Substitutions in an antibody Fv against a bdelloid DUF4773 protein

The target was a DUF4773 domain-containing protein from Bdelloidea.

Target sequence: MFYSLFFLITLSIATDLSYGMKPNWPGSYNVTPLCNQEMCCCLSGEVQVKEVAYFFMTISGKLAGQCNGLSTFFLPAMKPSTYSTKLPIVGVINLSEDSSTVTVESPIGTQCNGRAIRQ

Starting Fv, numbered sequentially along each chain: VH: EVQLVQSGAEVKKPGSSVKVSCKASGGTFDDYALSWVRQAPGQGLEWMGAIKFSSGDTNYAQKFQGRVTITADESTSTAYMELSSLRSEDTAVYYCARQGEYPLAMQYWGQGTLVTVSS VL: NFMLTQPHSVSESPGKTVTISCTRSSGSEDILAVQWYQQRPGSAPTTVIYEGLYTPSGVPDRFSGSIDSSSNSASLTISGLKTEDEADYYCQSFDEDKHEAIFGGGTKLTVL

This is the structural model for those sequences.
């Protein structure tokens, strides 16, 4: 009886590992210096990635630099099942394997790339 | 242009099941959500659940948990909704609705499938 | 329990303006996650407002959305009413705790 329960526990753990790691996009992230605010519209301060019902998330936070007067943003998106996704206008968004770091590959140029680290 | 075409009307007896299909054409299969929404005669819209095509992940409204199953066949770009243990109050038009350009909106709708449950 | 409350019906003459309200039953930080759908008789719904404020391509600019965060409400405004605007209108948002899409009860717009 105890051996059977132990076997079921280990099987459940092995099943999760056979999935592979899953990205954990939701969370609060602190923007770190990378994006050139003199040339680009940059993320600033804190970025919130909040899960919205079932498959969706929203990305919100503050902006600084050449943002045509905008100081905040709100961007709904499908919550990705992978560690990389492309968001219109924003560019390619990458999540580190441990889900601690988000990077943005800007379509404008590398001087506009962004980075934020999970709090 | 995305179009959603649903299977034809069905007449069912109480206690049976129904399976409605929704075939997408003119768009890509990956990275979108498809919802099932029903509307009883003279009543409002009621969300039943959704599937994310990229992963097969499903989410069901609590009201339908245990009675509804949503599936997808990637090779045919077709989603299915099966509702079991039918009752007369399940008589409704059943719509599929797909995400589009606006992530949180149900942008594309099928023509609807009338399911009549009568003894 | 999360609910979206709409008036049951509204009516107005052609050329005039109507506003349809949608009030959330409890506080929400994501009031901008409100969509509006138009359903003409015998037809499937179509999106007329997304994210509370914006119109999709092909929707006339006489349709507009607004948000009042202090009252947890969203509104759909239709100016220059036409007889073709006679339809049922649904707001839709998300119950973030239950992970469900939720529709309002619907509003029947009559254009007299």
């Amino acid at each position: 009886m105890f051996y059977s329960l132990f076997f079921l526990i280990t099987l459940s753990i092995a099943t999760d590992l056979s999935y592979g790691m899953k990205p954990n996009w939701p969370g609060s992230y602190n923007v770190t210096p990378l994006c050139n605010q003199e040339m680009c519209c940059c993320l600033s301060g804190e970025v919130q990635v909040k899960e919205v019902a079932y498959f969706f998330m929203t990305i919100s936070g503050k902006l600084a630099g050449q943002c045509n007067g905008l100081s905040t943003f709100f961007l709904p998106a499908m919550k990705p099942s992978t560690y990389s996704t492309k968001l219109p206008i924003v560019g390619v968004i990458n999540l580190s394997e441990d889900s601690s770091t988000v990077t943005v590959e800007s379509p404008i140029g590398t001087q506009c790339n962004g980075r934020a680290i999970r709090q | 242009e995305v179009q959603l075409v649903q299977s034809g009307a069905e007449v069912k007896k109480p206690g049976s099941s129904v399976k409605v299909s929704c075939k997408a054409s003119g768009g890509t299969f990956d990275d979108y959500a498809l919802s099932w929404v029903r509307q009883a005669p003279g009543q409002g819209l009621e969300w039943m659940g959704a599937i994310k095509f990229s992963s097969g992940d499903t989410n069901y409204a609590q009201k339908f948990q245990g009675r509804v199953t949503i599936t997808a066949d990637e090779s045919t770009s077709t989603a299915y909704m099966e509702l079991s243990s039918l009752r007369s109050e399940d008589t409704a038009v059943y719509y599929c609705a797909r995400q589009g350009e606006y992530p949180l909106a149900m942008q594309y709708w099928g023509q609807g499938t009338l399911v009549t449950v009568s003894s | 329990n999360f609910m979206l409350t709409q008036p049951h019906s509204v009516s107005e003459s052609p050329g005039k303006t109507v506003t349809i309200s949608c009030t959330r039953s409890s506080g929400s930080e994501d009031i901008l996650a409100v969509q509006w759908y138009q359903q003409r008789p015998g037809s499937a719904p179509t999106t007329v407002i997304y994210e509370g404020l914006y119109t999709p391509s092909g929707v006339p600019d006489r349709f507009s959305g607004s948000i009042d965060s202090s009252s947890n409400s969203a509104s759909l405004t239709i100016s220059g009413l036409k007889t073709e605007d006679e339809a049922d209108y649904y707001c839709q948002s998300f119950d973030e705790d239950k992970h469900e899409a939720i529709f309002g009860g619907g509003t029947k717009l009559t254009v007299l």

All structures and binding outcomes here were computational predictions, and none was measured.

1. VH K52R/VL E29D greatly increased predicted affinity over the starting Fv and became the working design. In CDR-H2, arginine did what lysine had done, lying against target F55 and M78 and hydrogen bonding to the target K79 backbone. In CDR-L1, the shorter aspartate gave up a salt bridge to target K50. Arginine's flat guanidinium group may have suited its aromatic and methionine neighbours, but the contacts did not explain the gain, and neither substitution was tested alone.

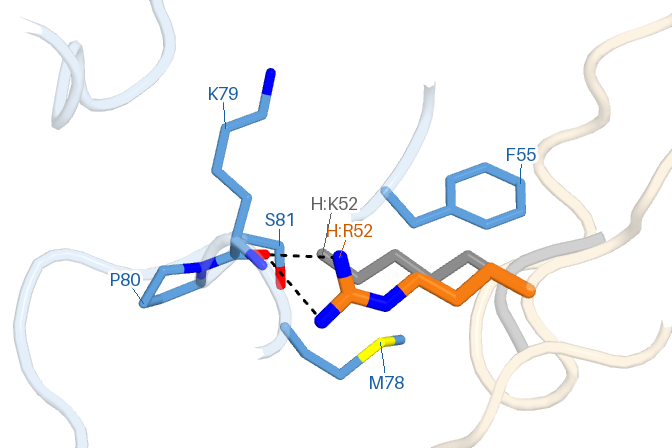
VH K52R, with the old side chain in gray, the new one in orange, and target residues including F55, M78 and K79 in blue. Here and below, any dashes link polar atoms that lie close in one sampled model; a bond that most other predictions lack is treated as absent in the text.

2. With VH Q99H alone, predicted affinity increased, and the substitution was carried forward. This CDR-H3 position switched partners from target M78 to F56. Elsewhere, VH A33 lost contact with target F55, and VL D30 lost a hydrogen bond to target T58. Pairing the histidine ring with a phenylalanine plausibly outweighed those losses.

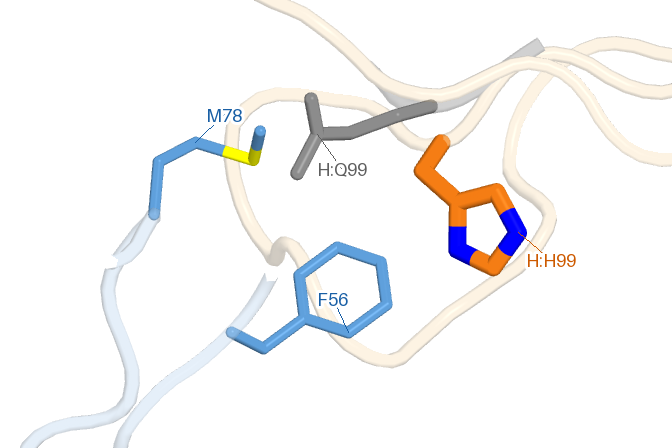
VH Q99H beside target F56 and M78.

3. VH P103T/VL H99Y decreased predicted affinity relative to the working design. The CDR-H3 proline had rested on target P76 and A77, whereas threonine only grazed target F56 and P76. In CDR-L3, tyrosine kept histidine's contacts with target A53 and Y54. VH A33 and VH Y102 gained contacts, but VH N59 lost its hydrogen bond to the target A53 backbone and its contact with target F55, which may have mattered more.

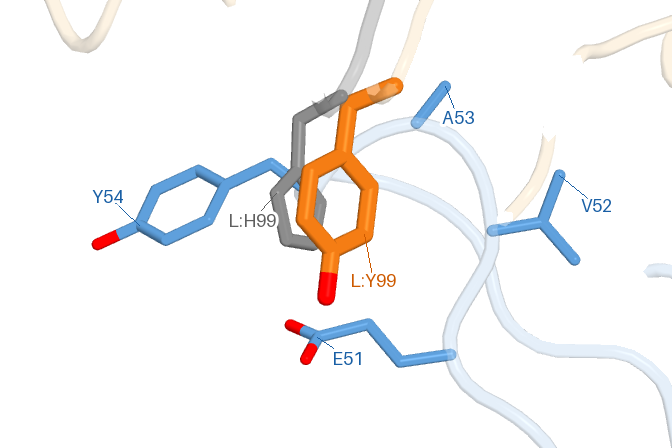
VL H99Y with target E51, V52, A53 and Y54.

4. For VH D31F/VL F94V, the decrease in predicted affinity was large. The new CDR-H1 phenylalanine settled against target M78, which aspartate had hardly reached. In CDR-L3, valine kept target V52 but lost A53, and the VH N59 hydrogen bond also disappeared. Adding a ring on VH apparently could not make up for removing one on VL, although the two effects were not separated.

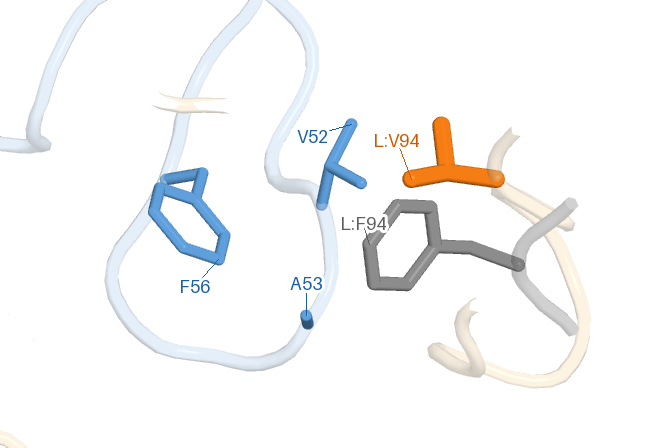
VL F94V with target V52, A53 and F56.

5. The CDR-H2 mutant VH R52D/VH N59R showed decreased predicted affinity. VH D52 still met target F55 but lost M78 and the hydrogen bond to the K79 backbone, consistent with a short side chain that cannot donate such a bond. VH R59 stayed against target Y54 and F55 without bonding to A53. Losing these backbone anchors was a likely cost.

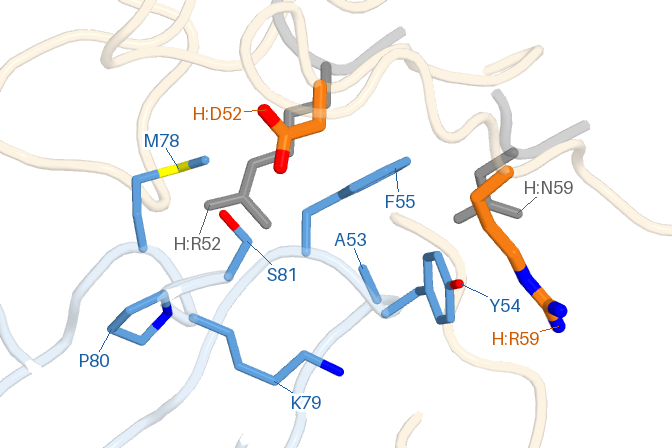
VH R52D/VH N59R among target residues including A53, Y54, F55, M78 and K79.

6. VH D57E/VL A33F sharply decreased predicted affinity. Both new side chains made fuller contact: the CDR-H2 glutamate lay against target F55, previously only brushed, and the CDR-L1 phenylalanine covered target V52, T58 and F74, where alanine had just skimmed F74. However, VH N59 lost its hydrogen bond and its contact with target F55. The added bulk may have shifted the Fv into a less favorable position.

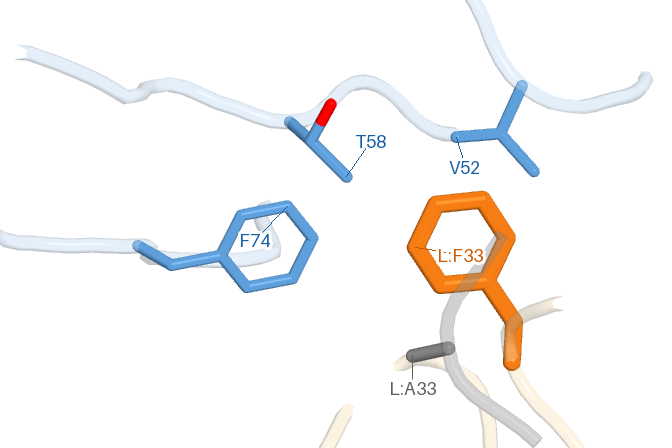
VL A33F with target V52, T58 and F74.

7. After VH T58V/VH L104T, predicted affinity decreased steeply. VH position 58 stayed at the margin of target F55 with either side chain. The CDR-H3 leucine had spanned target V52, F56 and P76, while threonine no longer reached V52. VH N59 again lost its hold on target A53 and F55. A shorter, more polar residue at VH 104 probably fitted this hydrophobic patch less well.

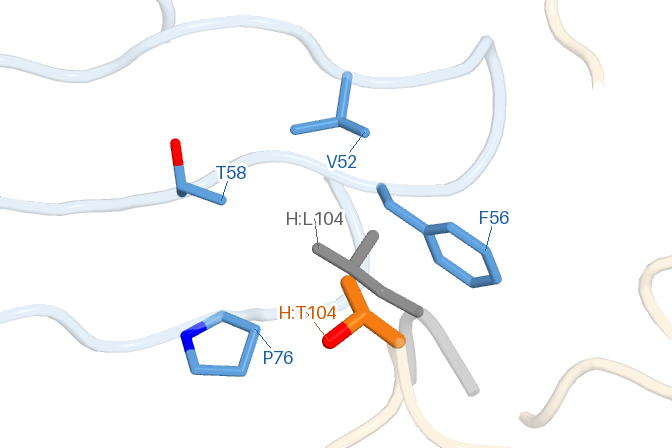
VH L104T with target V52, F56, T58 and P76.

8. The adjacent substitutions VH P103W/VH L104M produced a large decrease in predicted affinity. Despite its size, tryptophan only brushed target P76 and lost A77. Methionine retained target F56 and P76 but not V52. Farther away, VL H99 lost target Y54, and VH N59 lost target A53 and F55, suggesting that the altered CDR-H3 had disturbed the wider fit.

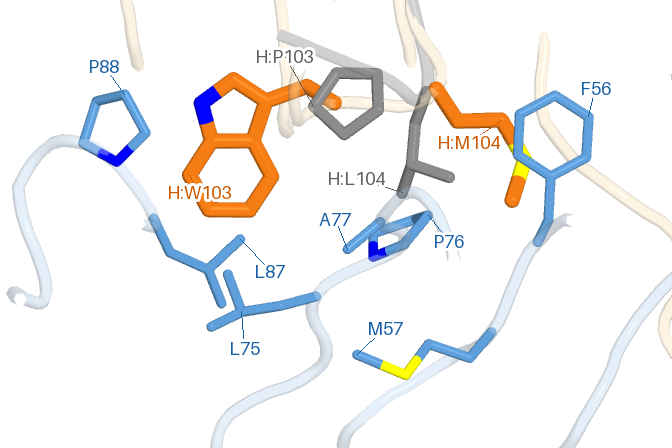
VH P103W/VH L104M, with the old binder overlaid on the new pose, near target residues including F56, P76, A77 and P88.

9. VH N59D/VL D30T decreased predicted affinity markedly. Aspartate at VH 59 hydrogen bonded to the backbone of target Y54 instead of A53, and it no longer touched target F55. Lacking asparagine's amide donor, it may have needed a different partner. Threonine at VL 30 lost a faint contact with target K50, and VL F94 separated from target A53.

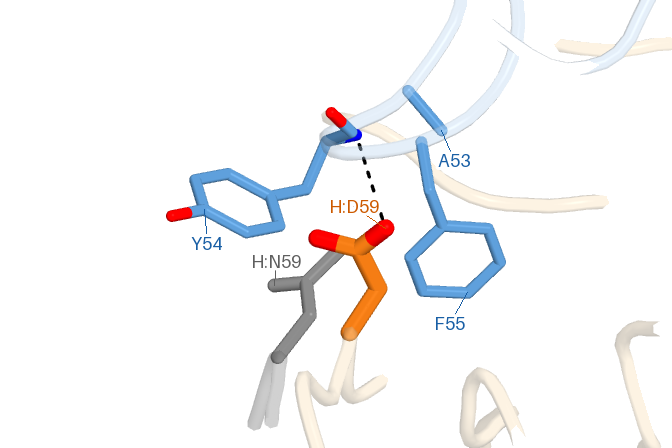
VH N59D with target A53, Y54 and F55.

10. With VH A33V/VH P103S, predicted affinity increased, and both substitutions entered the working design. In CDR-H1, alanine had touched only target F56, whereas valine reached both F55 and F56. Serine gave up proline's packing against target P76 and A77, keeping only light contact with F56 and P76, while neighbouring VH Y102 gained target L87 and P88. The third mutant had gained similar contacts but lost the VH N59 hydrogen bond. Adding hydrophobic contact while keeping that bond may have made the difference, though neither substitution could be credited alone.

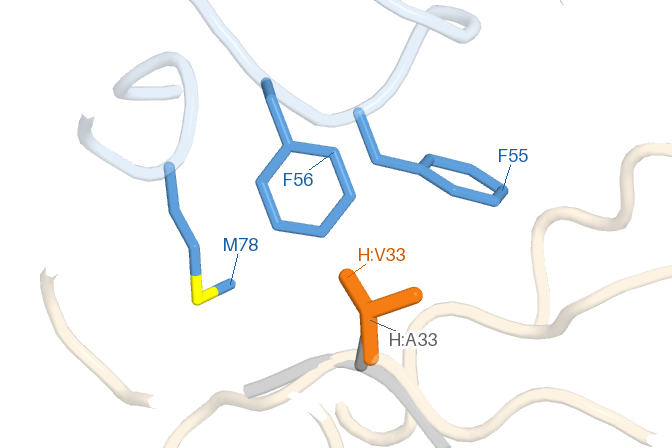
VH A33V with target F55, F56 and M78.

11. Against the updated working design, VL D29I/VL H99N greatly decreased predicted affinity. Neither residue at VL 29 touched the target consistently. Asparagine at VL 99 stayed against target A53, but it moved its backbone hydrogen bond from A53 to Y54 and lost histidine's packing with Y54. VH N59 also lost target A53 and F55. New contacts from VH V33 and VH W47 apparently did not offset this rearrangement.

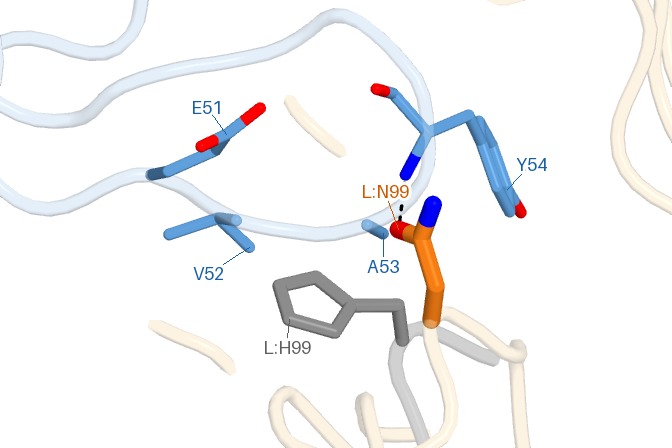
VL H99N with target E51, V52, A53 and Y54.

12. VH H99Y/VL D29I led to a decrease in predicted affinity. Tyrosine met target F56 as histidine had, and VL 29 still had no stable partner, so the direct contacts offered no explanation. The cost may have been indirect, since VH D57 lost contact with target F55 and VH N59 lost its hydrogen bond.

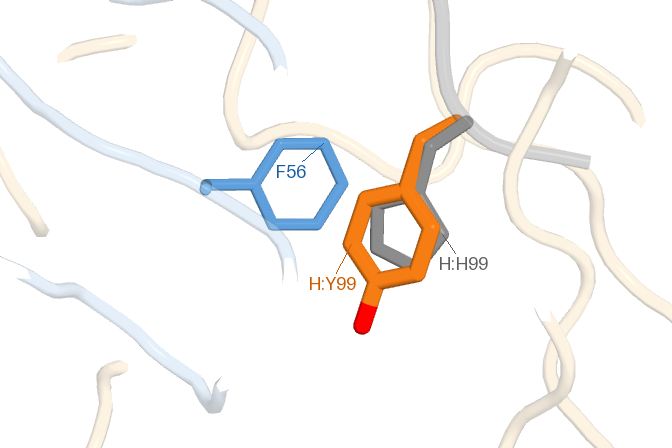
VH H99Y beside target F56.

13. On its own, VL F94R strongly decreased predicted affinity. Phenylalanine had covered target V52 and A53, while arginine scarcely reached V52. The VH N59 hydrogen bond and the contact between VL L32 and target F74 were also lost. Together with the earlier valine mutant, this suggested that these small nonpolar target residues favored a broad, uncharged ring.

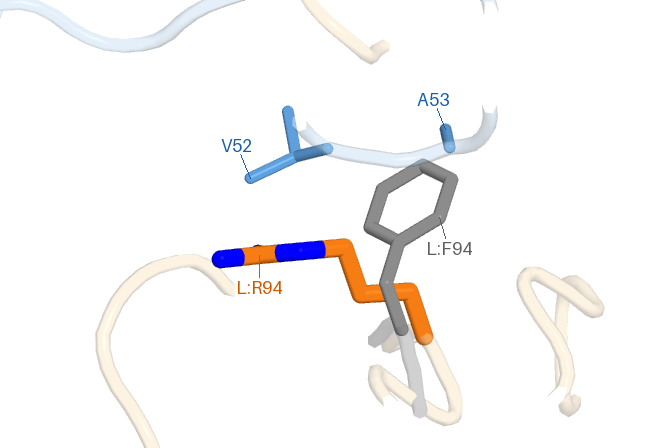
VL F94R with target V52 and A53.

14. For VH Y102M/VL H99I, predicted affinity decreased by a wide margin. Methionine kept target P88 but exchanged L87 for L75. Isoleucine remained against target A53 and Y54, but its side chain could not supply histidine's hydrogen bond to the A53 backbone. VH N59 lost its own bond there and its contact with target Y54, and VH D57 lost target F55. Nonpolar contact alone seemed insufficient at target A53.

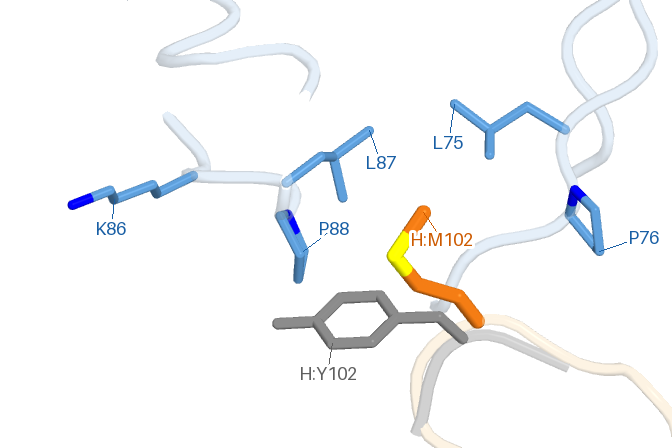
VH Y102M near target residues including L75, L87 and P88.

The best design overall carried VH A33V/VH K52R/VH Q99H/VH P103S/VL E29D. Its predicted affinity was greatly increased over the start, and its interface was modelled with confidence.

Final Fv: VH: EVQLVQSGAEVKKPGSSVKVSCKASGGTFDDYVLSWVRQAPGQGLEWMGAIRFSSGDTNYAQKFQGRVTITADESTSTAYMELSSLRSEDTAVYYCARHGEYSLAMQYWGQGTLVTVSS VL: NFMLTQPHSVSESPGKTVTISCTRSSGSDDILAVQWYQQRPGSAPTTVIYEGLYTPSGVPDRFSGSIDSSSNSASLTISGLKTEDEADYYCQSFDEDKHEAIFGGGTKLTVL

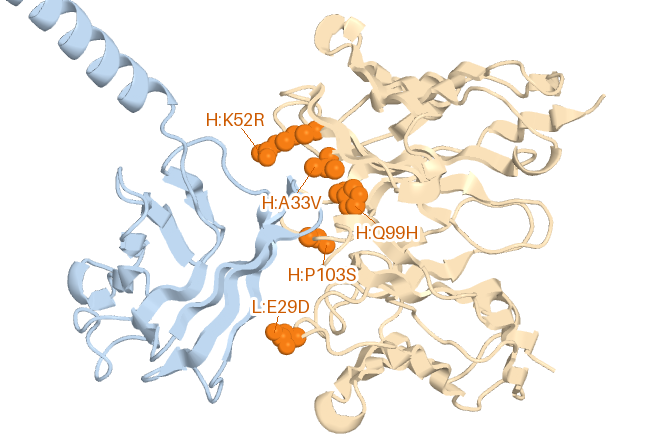
The final complex, with the target in pale blue, the Fv in pale orange and side chains that differ from the start as orange spheres.

The predictions favored a binder that covered the largely hydrophobic target stretch from V52 to F56 while hydrogen bonding to exposed backbone. The preferred cover was a small hydrophobic valine at VH 33, histidine at VH 99, leucine at VH 104 and an aromatic ring at VL 94. Around it, VH Y102 met target L87 and P88, VL L32 met target F74, and VL E96 formed a salt bridge with target K50.

The favored polar anchors could all donate hydrogen bonds: a long arginine at VH 52 for the target K79 backbone, and asparagine at VH 59 and histidine at VL 99 for the target A53 backbone. Every mutant with decreased predicted affinity had lost the bond from VH 59 to target A53, although that may have been a sign of good positioning rather than its cause.

The predictions argued against a small or charged residue at VL 94. Less certainly, because the substitutions came in pairs, they also disfavored acids at VH 52 or VH 59, replacing VH L104 or VL H99, and large rings at VL 33 or VH 103. Extra contact was not favored when it came at the expense of the backbone anchors.